Interviewer: The target is a bacterial addiction module toxin of the HicA family: MTYTELTRKLRALGCEFMRPSRGSHEIWHNPRVNKSAAIPHHSGDIPKGTLHVILKQLKISREQIEKA

The starting nanobody is: ELQLVESGGGLVQAGGSLTVSCAASGDISGIDIMGWSRQAPGKERELVAEITSGGSIKYADTVKGRFTISRDNAKNTLYLQMNSLKPEDTAMYYCAALTRIRKGLYQVHWGQGTQVTVSG

The two are predicted to dock like this:
Amino acid sequence: MTYTELTRKLRALGCEFMRPSRGSHEIWHNPRVNKSAAIPHHSGDIPKGTLHVILKQLKISREQIEKA
Amino acid sequence: ELQLVESGGGLVQAGGSLTVSCAASGDISGIDIMGWSRQAPGKERELVAEITSGGSIKYADTVKGRFTISRDNAKNTLYLQMNSLKPEDTAMYYCAALTRIRKGLYQVHWGQGTQVTVSG
Repeated sequence: MTYTELTRKLRALGCEFMRPSRGSHEIWHNPRVNKSAAIPHHSGDIPKGTLHVILKQLKISREQIEKA
Repeated sequence: ELQLVESGGGLVQAGGSLTVSCAASGDISGIDIMGWSRQAPGKERELVAEITSGGSIKYADTVKGRFTISRDNAKNTLYLQMNSLKPEDTAMYYCAALTRIRKGLYQVHWGQGTQVTVSG
């Protein structure tokens, strides 16, 4: 899953991009659970371990992100 | 566990000044970035200012020239000096810290927030 695919799905699930952000990192916020994650702006697929950590921080299940 | 506690919020008249503080305690060794965000009723949370461990600072355009972020590493305390306050600055102000999990990956920690209300 690329950065662009992930961020599109996060918006569809109600997450919000926050500004400003440092360097190549963006802060995304899930207002339903008051949780955030810093998402690296990466030019390829996000490593599966990194994706897992991001989704866990945002309280989003793999099922939710796959269907989004 | 990293804990962030905001203080210094309150009611202030338009044109006034206020400083909010954020004390960091617990597992503070991994903090790379600290910052302030705010959330007005019915609106999305927005980043206001951030400061890195190296001293680099960024501000949102809406507060640039009016707000000053600073960090006292000896006291592990983050400050936001707010001048020329406007009613539009009314919000819950949240302290944030980004801690490094590993190369290229951070965890975001929030405080509970401190209310700033600007009347006028």

Designer: All structures and outcomes here are computed predictions, not measurements.

Interviewer: What does I101V do in the binder's CDR3 loop, numbering each chain sequentially?

Designer: Its predicted effect is neutral, so the parent sequence stays. Ile101 only grazes target Val53 and Gln57, and the shorter valine still brushes Gln57, so there seems little to lose.

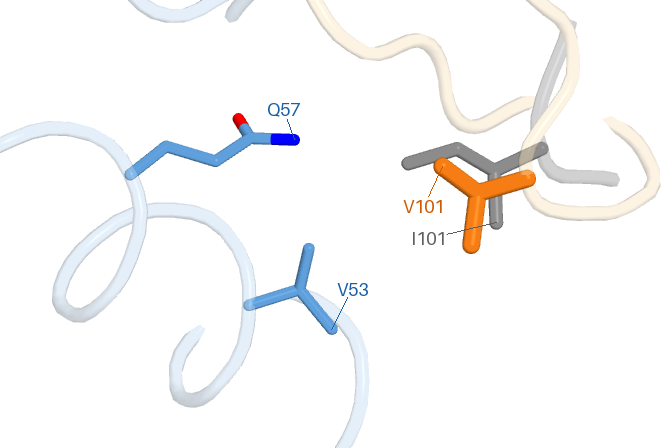
I101V near target Val53 and Gln57, with the old side chain gray, the new one orange and target residues blue. Dashes in these pictures mark polar contacts in a single prediction; the text follows the consensus of the predictions, so the two can differ.

Interviewer: And L105T, in the same loop?

Designer: Predicted binding is about unchanged, and leucine stays. Leu105 rests against target Val53; threonine keeps that contact and hydrogen-bonds to target Thr50. Elsewhere, gains and losses may cancel: binder Glu50 gains a salt bridge to target Arg19, for example, while binder Tyr106 loses its backbone hydrogen bond to target Gln57.

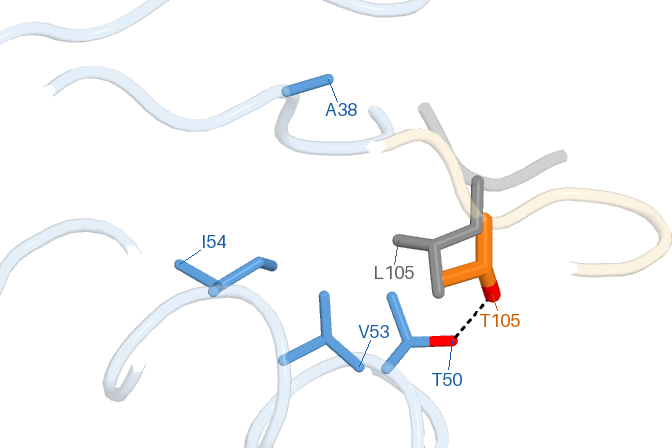
L105T with target Ala38, Thr50, Val53 and Ile54.

Interviewer: How does I101T fare?

Designer: It is predicted to impair binding and is dropped. Isoleucine's light contacts with target Val53 and Gln57 give way to an uncertain binding arrangement. Since similarly sized valine is tolerated, threonine's polarity may be responsible.

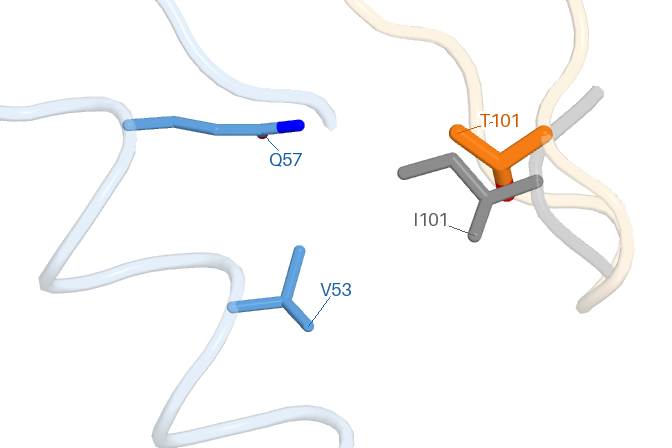
I101T beside target Val53 and Gln57.

Interviewer: What about G104D, also in CDR3?

Designer: This replacement is predicted to boost binding and enters the parent sequence. Aspartate keeps glycine's backbone hydrogen bond to target His25 and also lies against that residue, while binder Gln107 gains a hydrogen bond to target Gln57. Replacing flexible glycine may also steady the loop.

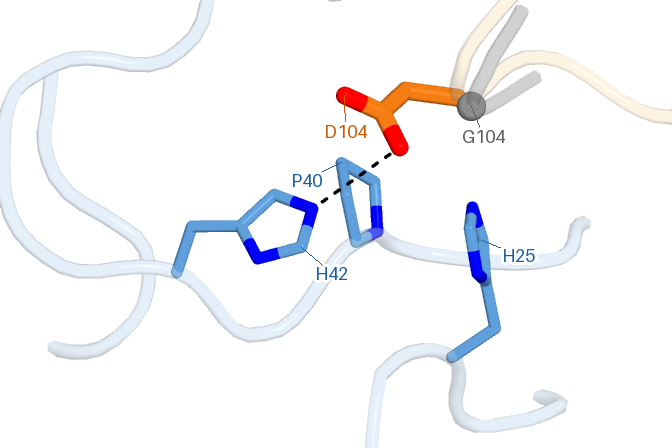
G104D with target His25, Pro40 and His42.

Interviewer: What happens with Y106R nearby?

Designer: The predicted effect is negative, so tyrosine remains. Tyr106 sits against target His25 and Ala38, whereas the arginine variant cannot be placed reliably. A flexible, charged chain is probably a poor substitute for the flat aromatic ring.

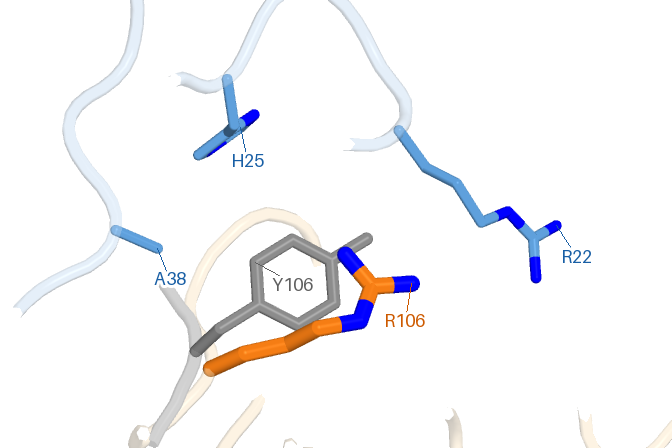
Y106R among target Arg22, His25 and Ala38.

Interviewer: And L105P?

Designer: It is predicted to diminish binding sharply and is discarded. Leucine contacts target Val53, but proline leaves no dependable model of the complex. Its ring restricts the backbone and removes an amide hydrogen, which could distort the loop.

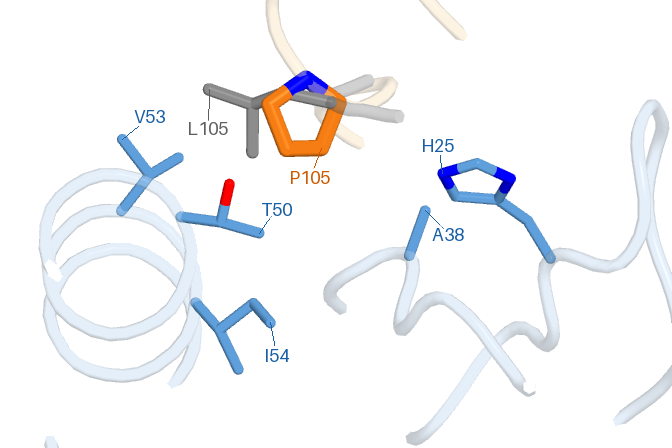
L105P with target His25, Ala38, Thr50, Val53 and Ile54.

Interviewer: What does I101V do with binder Asp104 present?

Designer: The predicted effect is again neutral, and it is not kept. Isoleucine skims target Gln57, while valine makes no lasting contact. Binder Gln107 also loses its hydrogen bond to Gln57, suggesting that bond matters little.

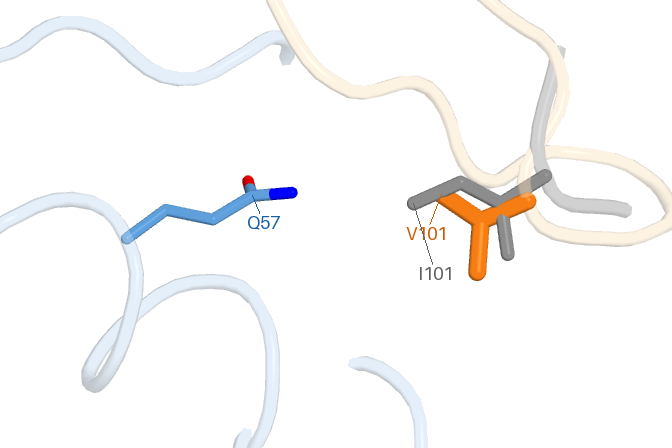
I101V beside target Gln57.

Interviewer: How about L105F?

Designer: That variant is predicted to impair binding severely, so leucine stays. Where leucine fits against target Val53, phenylalanine yields no trustworthy arrangement. Both are hydrophobic, so the rigid ring may simply be too bulky.

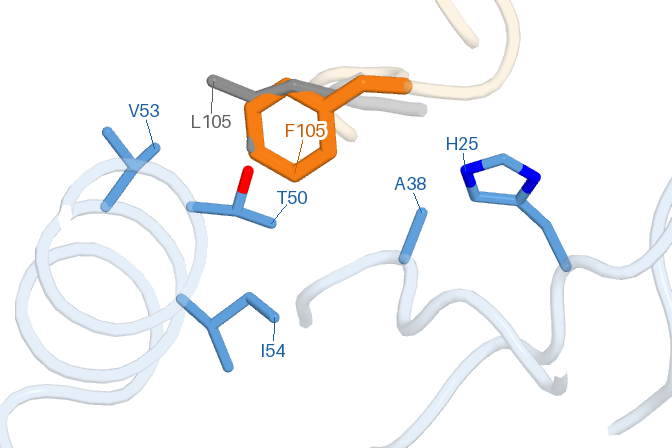
L105F with target His25, Ala38, Thr50, Val53 and Ile54.

Interviewer: What comes of R102Q in CDR3?

Designer: Predicted binding holds level, and the parent sequence is unchanged. Arginine brushes target Gly49 and Thr50, and glutamine only Thr50. The positive charge appears dispensable at this peripheral position.

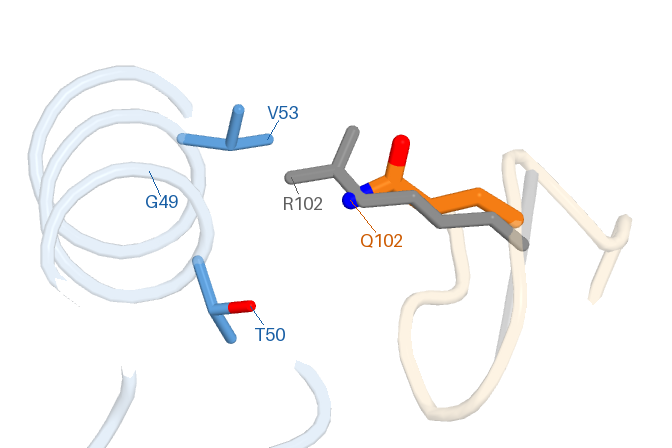
R102Q near target Gly49, Thr50 and Val53.

Interviewer: And I101M?

Designer: It is predicted to leave binding much the same, so isoleucine stays. Methionine trades a faint touch on target Gln57 for closer packing with target Val53, but that contact brings no evident benefit.

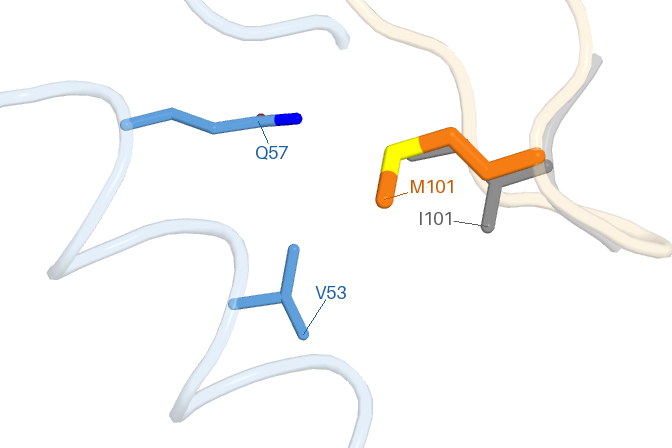
I101M beside target Val53 and Gln57.

Interviewer: What about L98I, near the start of CDR3?

Designer: It is predicted to improve binding and is carried forward. Leucine presses against target Ile27, whereas isoleucine only grazes target Arg19, Ser21 and Ile27. Elsewhere, binder Asp32 gains contact with target Arg22, while binder Glu50 loses its packing with Ser21 and binder Gln107 its hydrogen bond to target Gln57. These contacts do not clearly explain the gain.

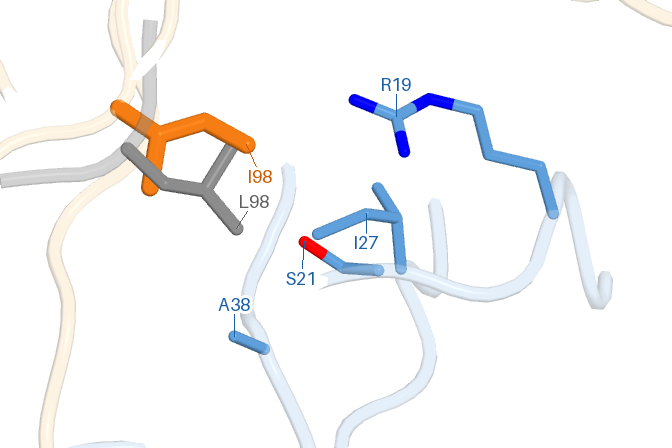
L98I with target Arg19, Ser21, Ile27 and Ala38.

Interviewer: And I98M at the same position?

Designer: The predicted effect is strongly negative, so isoleucine is retained. Methionine sits more closely against target Ser21 and Ile27, yet fares much worse. Shape may matter more than contact here: isoleucine branches next to the backbone, leucine farther out, and methionine not at all.

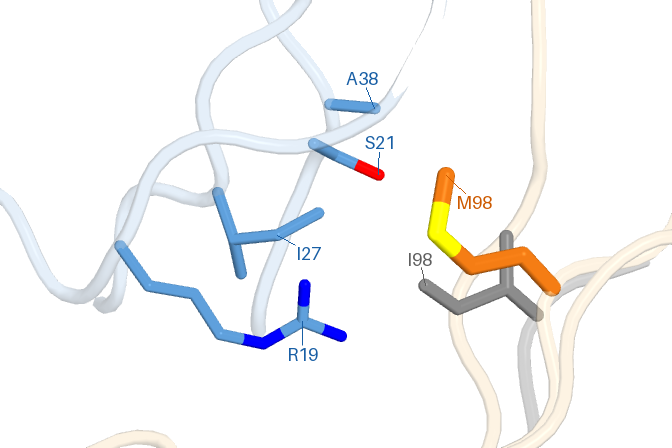
I98M with target Arg19, Ser21, Ile27 and Ala38.

Interviewer: How does L105N do?

Designer: It is predicted to diminish binding greatly and is set aside. Asparagine gives up leucine's contact with target Val53 and scarcely reaches target Thr50, and binder Asp104 loses its packing with target His25. Threonine, tolerated earlier, is also polar but has a methyl group and keeps the Val53 contact, which may be the difference.

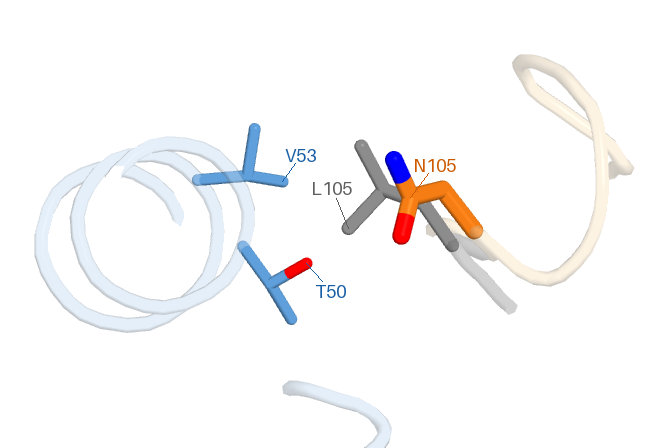
L105N near target Thr50 and Val53.

Interviewer: What does Q107L do, farther along CDR3?

Designer: The predicted effect is positive, and it joins the parent sequence. Glutamine now only skims target Gln57; leucine settles against it, and binder Val108 gains a backbone hydrogen bond to it. Binder Glu44, Asp104 and Tyr106 lose packing with target Glu16, His25 and Ala38, respectively. The loop may sit better without glutamine, and separating the like-charged glutamates could help.

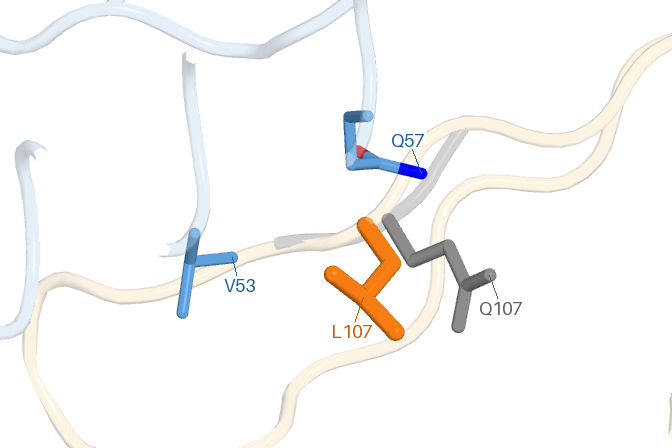
Q107L beside target Val53 and Gln57.

Interviewer: And L107S?

Designer: Little change in binding is predicted, so leucine stays. Serine hardly meets target Gln57, and the backbone hydrogen bond to that residue shifts from binder Val108 to Tyr106. Leucine's hydrophobic bulk therefore seems unnecessary; both side chains may let the neighboring backbone engage Gln57.

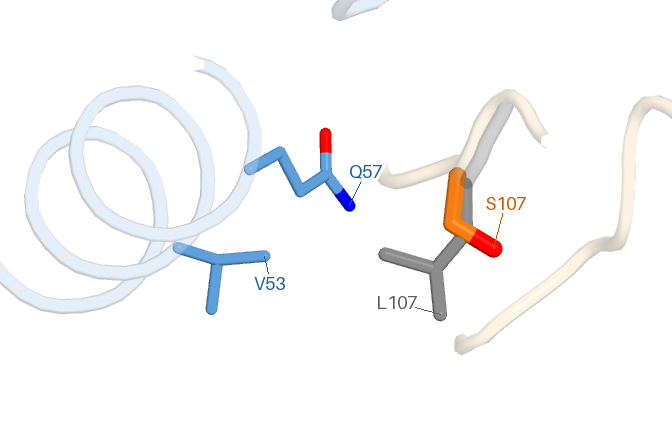
L107S beside target Val53 and Gln57.

Interviewer: What about E50Y, in CDR2?

Designer: This replacement is predicted to impair binding heavily and is not adopted. Glu50 forms a salt bridge with target Arg19, while the tyrosine variant has no reliable placement. Losing the complementary charge, adding a bulky ring, or both could account for it.

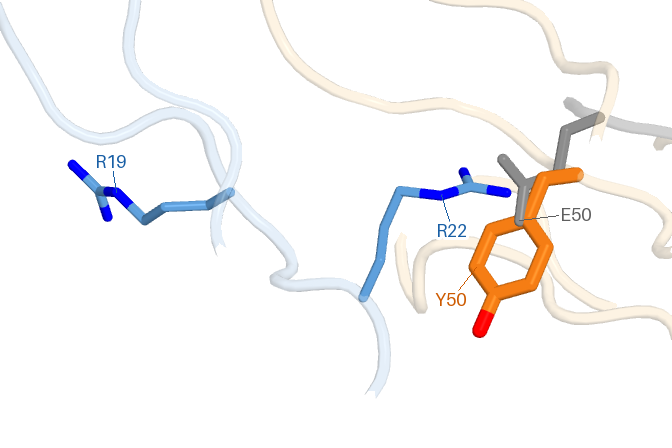
E50Y near target Arg19 and Arg22.

Interviewer: Which design is best overall?

Designer: The one carrying L98I+G104D+Q107L, which is predicted to improve binding greatly over the start and has a confidently modelled interface: ELQLVESGGGLVQAGGSLTVSCAASGDISGIDIMGWSRQAPGKERELVAEITSGGSIKYADTVKGRFTISRDNAKNTLYLQMNSLKPEDTAMYYCAAITRIRKDLYLVHWGQGTQVTVSG

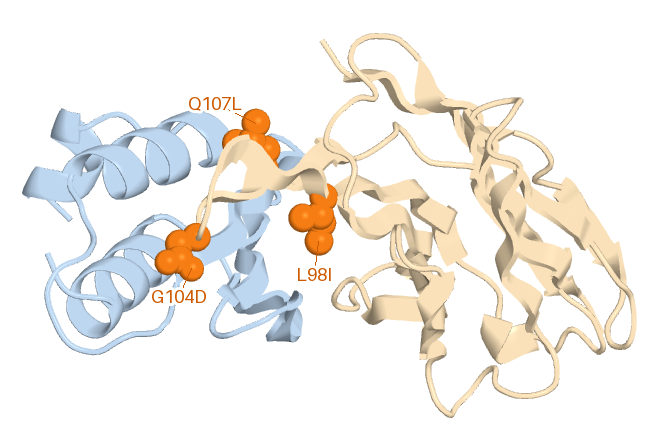
The whole final complex, with the target pale blue, the binder pale orange and side chains that differ from the start as orange spheres.

Interviewer: So what does this target want from a binder?

Designer: The predictions favor acidic residues facing its arginines: binder Asp32 pairs with target Arg22, and binder Glu50 with target Arg19. Along the target's strands, binder Arg45 and Trp110 cover Met18 and hydrogen-bond to Asn34 and Ser36, respectively, while binder Val108 lies against target Ser36 and Ala37. Of these binder positions, only 50 is tested by a replacement.

In CDR3, they favor isoleucine at 98, aspartate at 104 by target His25, and tyrosine at 106 against target Arg22 and His25. Position 105 suits a moderately sized side chain that reaches Val53 on the target's helix, such as leucine or threonine, and 107 takes leucine or serine beside target Gln57. Positions 101 and 102 appear more forgiving, apart from threonine at 101. The predictions argue against arginine at 106, and most strongly against methionine at 98, tyrosine at 50, and proline, phenylalanine or asparagine at 105.